# Mutating a nanobody against a phosphotyrosine protein phosphatase I domain

The target is a phosphotyrosine protein phosphatase I domain-containing protein from an Acidobacteriota bacterium.

Target sequence: MKEILFLCQHGGAKSVIAASHFNRVAAERGLPFVATAAAAEDPYDTVPAPVADYLHREGTDVRELTPHHVAPEEIETAARIITIGCDLSGAHERWDDVPAASEDLEGSVVAIRRHVERLAEDLDGDR

Starting nanobody, numbered sequentially along the chain: DVQLQASGGGSVQAGGSLRLSCVASQNGIRIFMRGWYRQVPGSQRERVALITDGGTDLAGSVEGRFTISRDNAKNSIYLQMNNLKPEDSAVYYCRALTIMSYWGQGTQVTVSS

The predicted pose of the binder on its target:
């Protein structure tokens, strides 16, 4: 099992949506990857309620998860590091066209799903 | 929320053995037990032994002396540490993955010369 690390500014919205959707897609397609989320900057105390409610309706309960600032160990062991509207030196991919979830949650979800689908196809092709 | 309980640390003389255990508690979310890291004061956490796709990944400094294993039924991983050396003294942390990365509280290993 290889690690995918998704980062967003506060680790509680875009990166959580990305990791949740990627993990579902990877499981469905038998891809040997698992994704996690972290903050590139100051983490939220909790996953924001609109995001948690959305993911709960899709069968993923994130209400008790606590966002955290990315640790150097997470960077070291990740096979891929993807930033979503934030910066990290050495990231493998950048998704800079995702709207802020607090401003446009539907648009954020749609953009993230498109990126996750492309990422999953790329990883499947590398098998 | 995922909680990881690490245990099995302690003091031993050089050449001795210890076995570390880490148990995850979680409902309704797939958990991947990743492996073990260690940290000495003033240093960054370093990889010790990880579960990988189809195998394990051991740091060069512990290869041949440490073995990682898992029990999926108990959401547990174990680190068998043989032929311990003073440089193995550290706080040992287990790590698990879901949507977030989780760390155990750490268990101290002290090896006397």
């Amino acid at each position: 099992m290889k690690e995918i690390l998704f980062l967003c500014q506060h680790g509680g919205a875009k990166s959580v949506i990305a990791a949740s959707h990627f993990n579902r897609v990877a499981a469905e397609r038998g891809l040997p990857f698992v994704a996690t989320a972290a903050a590139a900057e100051d983490p939220y105390d909790t996953v924001p309620a609109p995001v948690a409610d959305y993911l709960h309706r899709e069968g993923t309960d994130v209400r008790e998860l606590t966002p955290h600032h990315v640790a150097p160990e997470e960077i070291e062991t990740a096979a891929r590091i993807i930033t979503i509207g934030c910066d990290l030196s050495g990231a493998h991919e950048r998704w800079d066209d995702v709207p802020a979830a607090s401003e446009d949650l539907e648009g954020s979800v749609v953009a993230i799903r498109r990126h996750v689908e492309r990422l999953a196809e790329d990883l499947d092709g590398d098998r | 929320d995922v909680q990881l309980q690490a245990s099995g640390g302690g003091s031993v003389q050089a050449g001795g053995s210890l076995r570390l255990s880490c148990v995850a508690s979680q409902n309704g979310i797939r958990i991947f037990m990743r492996g073990w890291y260690r940290q000495v004061p003033g240093s960054q956490r370093e990889r010790v032994a990880l579960i990988t796709d189809g195998g394990t990944d051991l740091a060069g400094s512990v290869e041949g002396r440490f073995t990682i294993s898992r029990d999926n039924a108990k959401n547990s991983i174990y680190l068998q540490m043989n032929n311990l050396k003073p440089e193995d003294s550290a706080v040992y942390y287990c790590r698990a993955l879901t949507i977030m990365s989780y760390w155990g509280q750490g268990t101290q290993v002290t090896v006397s010369s």

All structures and mutation effects here are computed, and none has been measured in an experiment.

## Design 1: S101I

S101I, in the nanobody's CDR3, is predicted to weaken binding sharply. The original serine rests against E74, on a target helix. With isoleucine, the nanobody no longer settles into a reliable pose, so there are no new contacts to read. A bulkier, branched side chain may fit poorly beside that glutamate. The starting design stays.

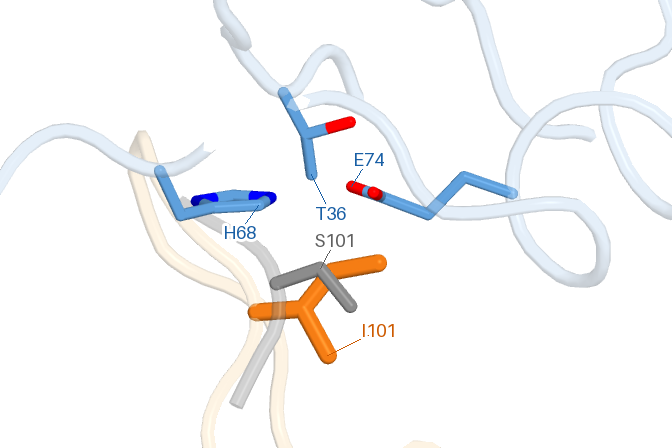
S101I near target T36, H68 and E74, with the old side chain in gray, the new one in orange and target residues in blue. Each close-up shows one of several predicted models, with close polar atoms joined by dashes; the text follows the consensus of the predictions, so the two can differ.

## Design 2: I99D

Also in CDR3, I99D brings a large predicted loss of binding. The isoleucine lies against target V16, S20 and L65, while its backbone hydrogen bonds to that of target A37. The aspartate version yields no trustworthy complex. Burying a charge in this mostly nonpolar patch is probably too costly, and the mutation is dropped.

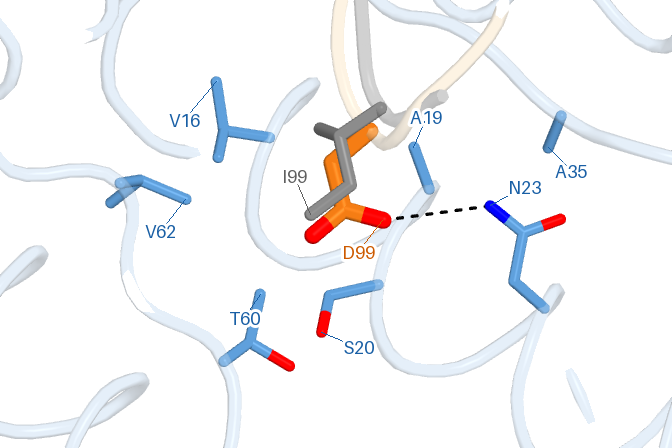
I99D with target V16, A19, S20, N23, A35, T60 and V62.

## Design 3: R34V

R34V, in CDR1, is predicted to strengthen binding. The arginine forms a salt bridge with target E3, whereas the valine makes no lasting contact with the target.

The gains appear elsewhere. Nanobody I29 now touches target E64 and L65, and nanobody D1 pairs backbone to backbone with E64. Meanwhile, nanobody F32 leaves target M1, and nanobody Y37 leaves target T77. Removing the long arginine may let the nanobody sit more comfortably, with its R95 still there to pair with E3. This becomes the best design so far.

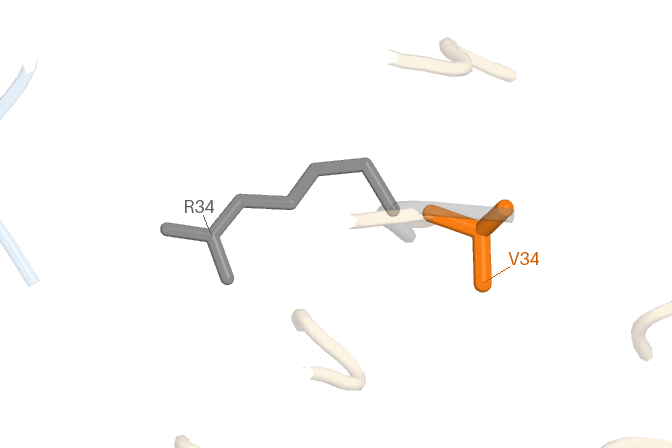
R34V, with the old nanobody laid onto the new pose and no target residue close enough to draw.

## Design 4: R95Q

Adding R95Q in CDR3 weakens predicted binding. The arginine's salt bridge to target E3 disappears, and the glutamine only grazes that residue. Nanobody M33 picks up contacts with target M1 and V34, and nanobody R47 hydrogen bonds to the backbone of M1, but these apparently cannot replace the charge pair. R95 is kept.

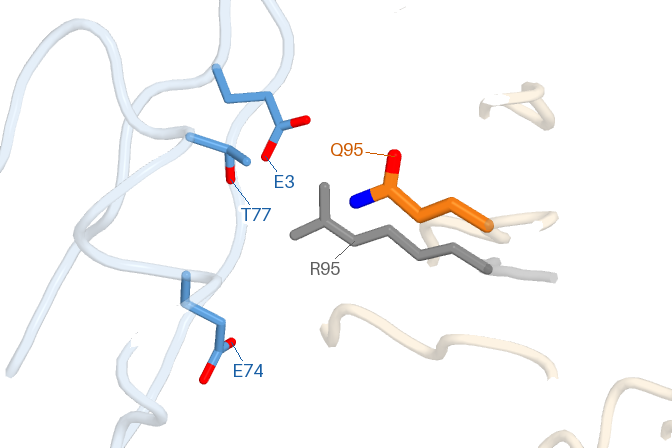
R95Q beside target E3, E74 and T77.

## Design 5: M33L

Predicted binding falls steeply with M33L, in CDR1. The methionine only brushes target M1 and E3, and the leucine has no consistent contact. Elsewhere, nanobody Y37 gains a contact with target T77, and nanobody M100 gains one with target T66. These small changes do not explain so large a loss. R34V alone remains the best design so far.

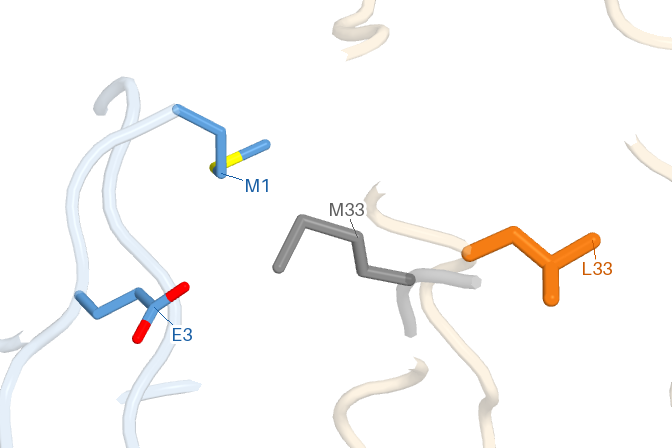
M33L with target M1 and E3.

## Design 6: M100F

The CDR3 mutation M100F is predicted to strengthen binding. Methionine lies against target A37 and the loop residues L65, P67 and H68. Phenylalanine keeps these neighbors and also reaches target V16 and T66. Its flat, rigid ring seems to fill this largely nonpolar pocket more completely than a flexible chain does.

Around it, nanobody I99 trades target L65 for T60, and nanobody W103 meets target T77. Nanobody D57 gains a hydrogen bond to the backbone of target M1, while nanobody D1 loses its backbone bond to target E64. The best design so far now carries R34V and M100F.

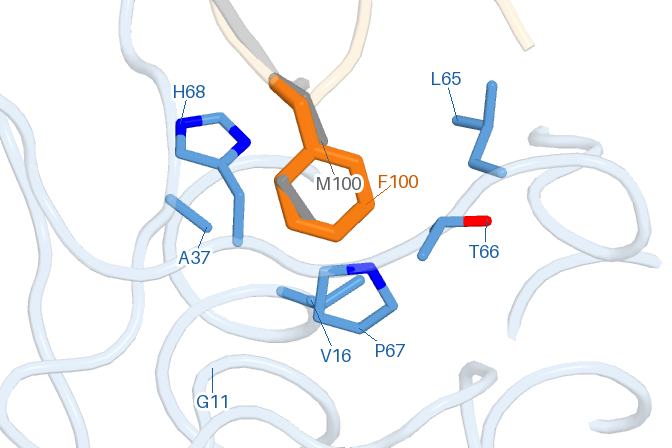
M100F among target G11, V16, A37, L65, T66, P67 and H68.

## Design 7: F100R

At the same position, F100R is predicted to weaken binding greatly. Arginine hydrogen bonds to target H68 and the backbone of T66, and still leans on L65 and H68. However, it gives up the ring's packing against target V16, A37 and P67. New polar bonds appear to be poor compensation for that nonpolar surface, so phenylalanine stays.

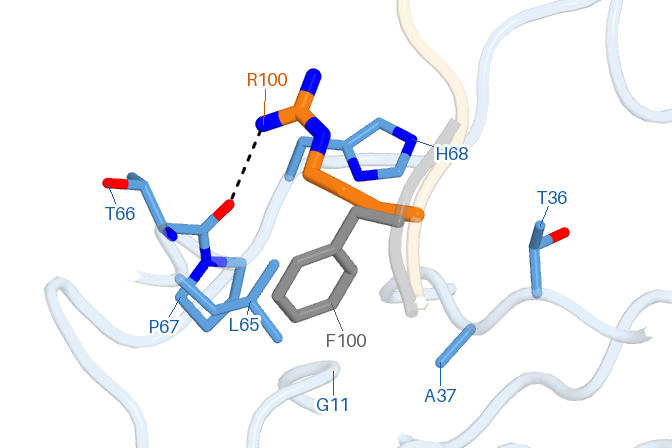
F100R with target G11, T36, A37, L65, T66, P67 and H68.

## Design 8: I99V

I99V leaves predicted binding essentially unchanged. In the best design so far, this CDR3 isoleucine touches target V16, A19, S20, T60 and V62. Valine, one carbon smaller, keeps V16 and S20 along with the backbone hydrogen bond to target A37.

Taken with the aspartate result, this suggests that nonpolar character matters more here than the extra reach. With nothing gained, I99 is retained.

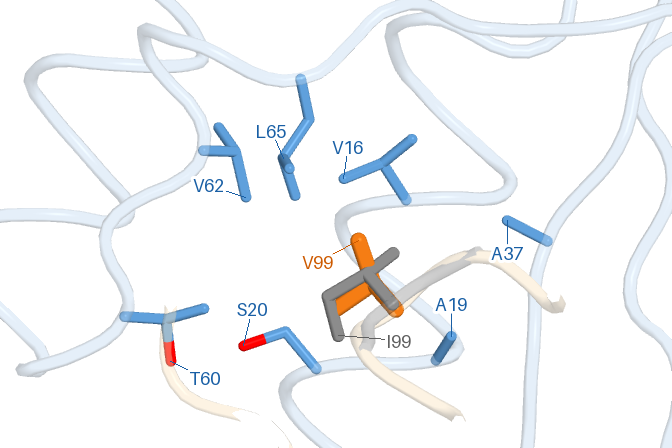
I99V with target V16, A19, S20, A37, T60, V62 and L65.

## Design 9: M33L

Made on the design carrying R34V and M100F, M33L has no appreciable effect on predicted binding. Methionine skims target M1, E3 and V34, and leucine skims M1 and V34.

The same mutation was very costly before F100 was present. The contacts do not explain the difference, but it shows that a result on one background need not carry over to another. M33 stays.

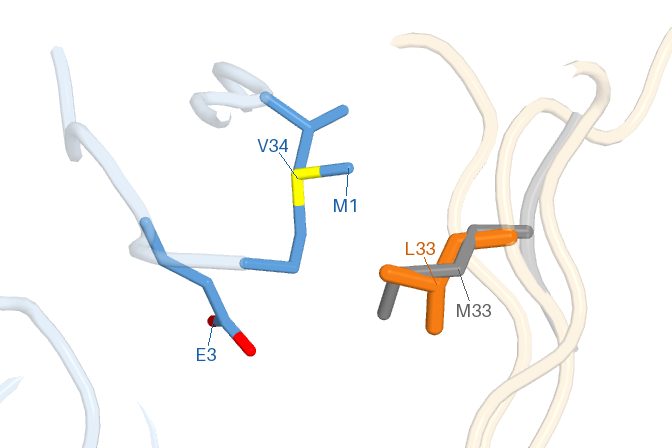
M33L near target M1, E3 and V34.

## Design 10: R95Q

R95Q, now with F100 in place, is again predicted to weaken binding. This time the glutamine hydrogen bonds to target E3, but a neutral amide lacks the arginine's charge attraction. In the framework, nanobody R45 also loses a salt bridge to target E73 while gaining a backbone hydrogen bond to E76. Both R95Q results point to the value of a positive charge opposite E3, and the arginine remains.

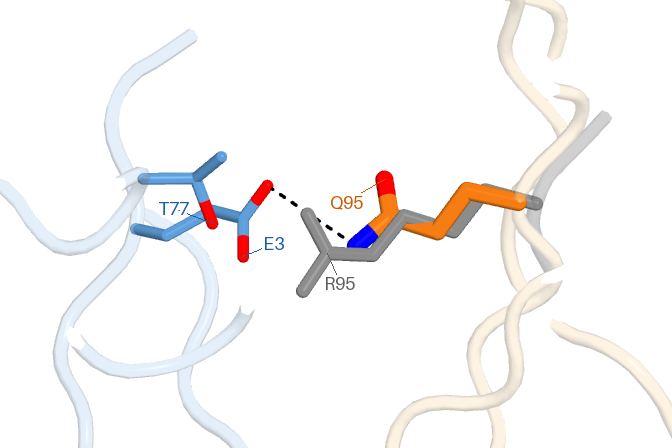
R95Q facing target E3 and T77.

## Design 11: F100W

A large drop in predicted binding follows F100W. Tryptophan keeps contact with target V16, L65, P67 and H68 and extends to V47 and V62, but it loses A37 and T66. The larger ring may be unable to sit where phenylalanine does, against the strand that carries target A37. The best design so far is unchanged.

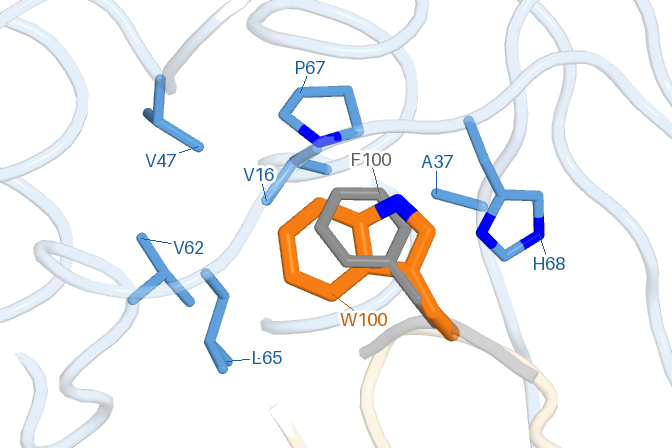
F100W among target V16, A37, V47, V62, L65, P67 and H68.

## Design 12: S101D

S101D is predicted to weaken binding substantially. Like serine, aspartate touches target E74, but it puts a negative charge close to both E74 and E3. Repulsion is a likely cause of the loss. The hydrogen bond from nanobody Y37 to target E3 also disappears, as does the contact between nanobody I99 and target T60. Serine is kept.

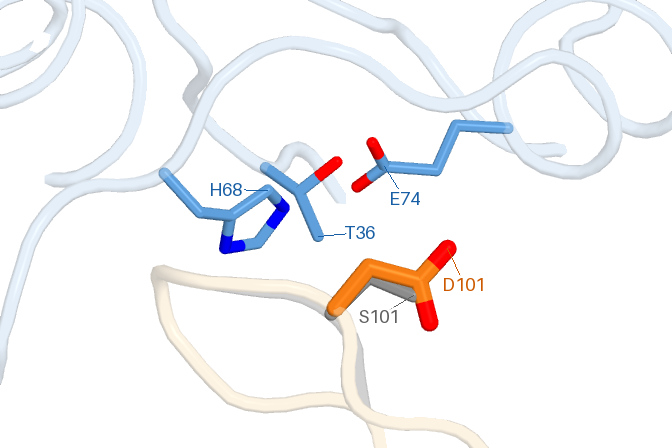
S101D beside target T36, H68 and E74.

## Design 13: F32Y

With F32Y in CDR1, predicted binding strengthens. Both rings lie against target N23 and V34, and no hydrogen bond appears for the added hydroxyl. Elsewhere, nanobody D1 regains its backbone pairing with target E64, and nanobody L97 packs against target E3.

Tyrosine may suit a partly polar surface, or nudge the pose, though its own contacts do not reveal why it helps. F32Y joins R34V and M100F in the best design so far.

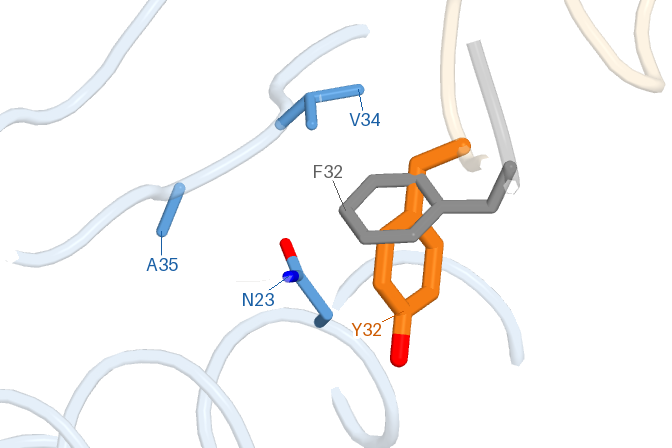
F32Y against target N23, V34 and A35.

## Design 14: S101G

S101G makes no real difference to predicted binding. Where serine rests on target E74, glycine makes only glancing contact with T36, H68 and E74. Nanobody R95 and W103 also lose their contacts with target T77, at no evident net cost. The serine side chain seems to contribute little, and being small and neutral may be what counts. The mutation is not carried forward.

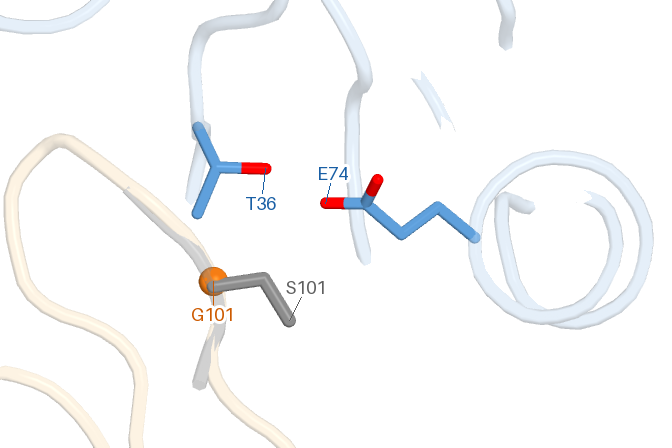
S101G near target T36 and E74.

## Design 15: S101E

The prediction for S101E is weaker binding. Glutamate still touches target E74, but brings a like charge up against it. In the framework, nanobody Y37 loses its hydrogen bond to target E3, Q44 comes off target E76, and R45 stops packing against target E73.

The loss is milder than with aspartate, perhaps because the longer chain keeps its charge away from E3, although the backgrounds also differ. S101 stays.

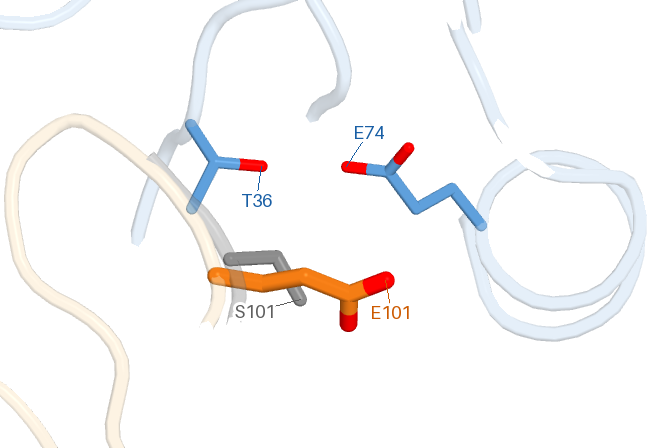
S101E with target T36 and E74.

## Design 16: F100W

With Y32 in place, F100W is once more predicted to weaken binding severely. Tryptophan keeps most of phenylalanine's neighbors, but gains target V62 and loses target A37. Nanobody I99 loses its own contact with V62, and nanobody D1 loses hydrogen bonds to target E64 and T66. The bigger ring may be crowding the residues around it. Phenylalanine is retained.

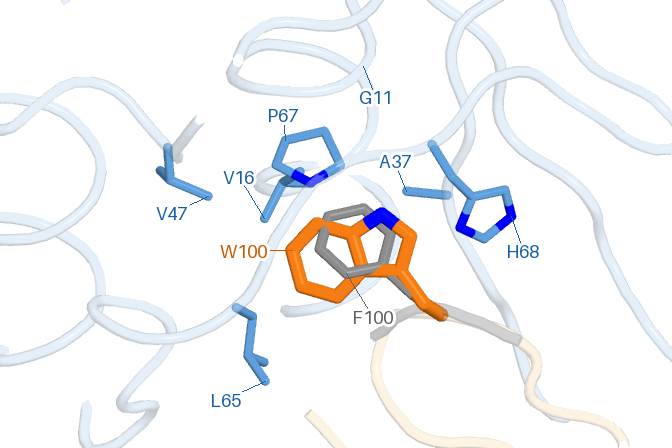
F100W with target G11, V16, A37, V47, L65, P67 and H68.

## The final design

The best design overall is design 13, which combines R34V, M100F and F32Y. It is predicted to bind far more strongly than the starting nanobody, and its interface is modelled with confidence.

Final sequence: DVQLQASGGGSVQAGGSLRLSCVASQNGIRIYMVGWYRQVPGSQRERVALITDGGTDLAGSVEGRFTISRDNAKNSIYLQMNNLKPEDSAVYYCRALTIFSYWGQGTQVTVSS

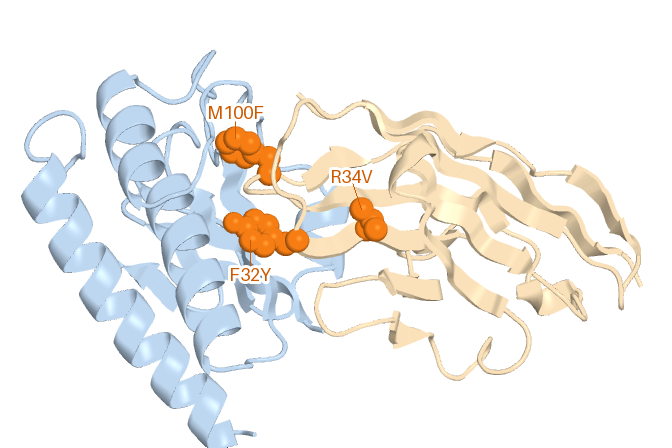
The whole final complex, with the target in pale blue, the nanobody in pale orange and the side chains that differ from the start as orange spheres.

## What this target wants from a binder

The predictions favor a nonpolar CDR3 core. Nanobody position 100 does best with phenylalanine, nestled among target V16, A37, V47 and the loop from L65 to H68. Methionine does less well, and tryptophan and arginine do much worse. Position 99 takes isoleucine or valine against target V16 and S20, with its backbone bonded to target A37. Nanobody L97, never varied, extends the packing across target E3, V34 and T36.

Beside this core, the target is acidic. The predictions favor arginine at nanobody position 95 to pair with target E3, and a small neutral residue, serine or glycine, at 101 next to target E74. The framework residues Y37, Q44, R45 and W103, also never varied, together cover target E3, E73, E76 and T77.

In CDR1, tyrosine is preferred to phenylalanine at 32, against target N23 and V34. Valine is preferred to arginine at 34, even at the price of a salt bridge, and leucine offers nothing over methionine at 33.

The changes to avoid, going by these predictions, are charged side chains at 99 or 100, an oversized ring at 100, acidic or bulky residues at 101, and loss of the positive charge at 95.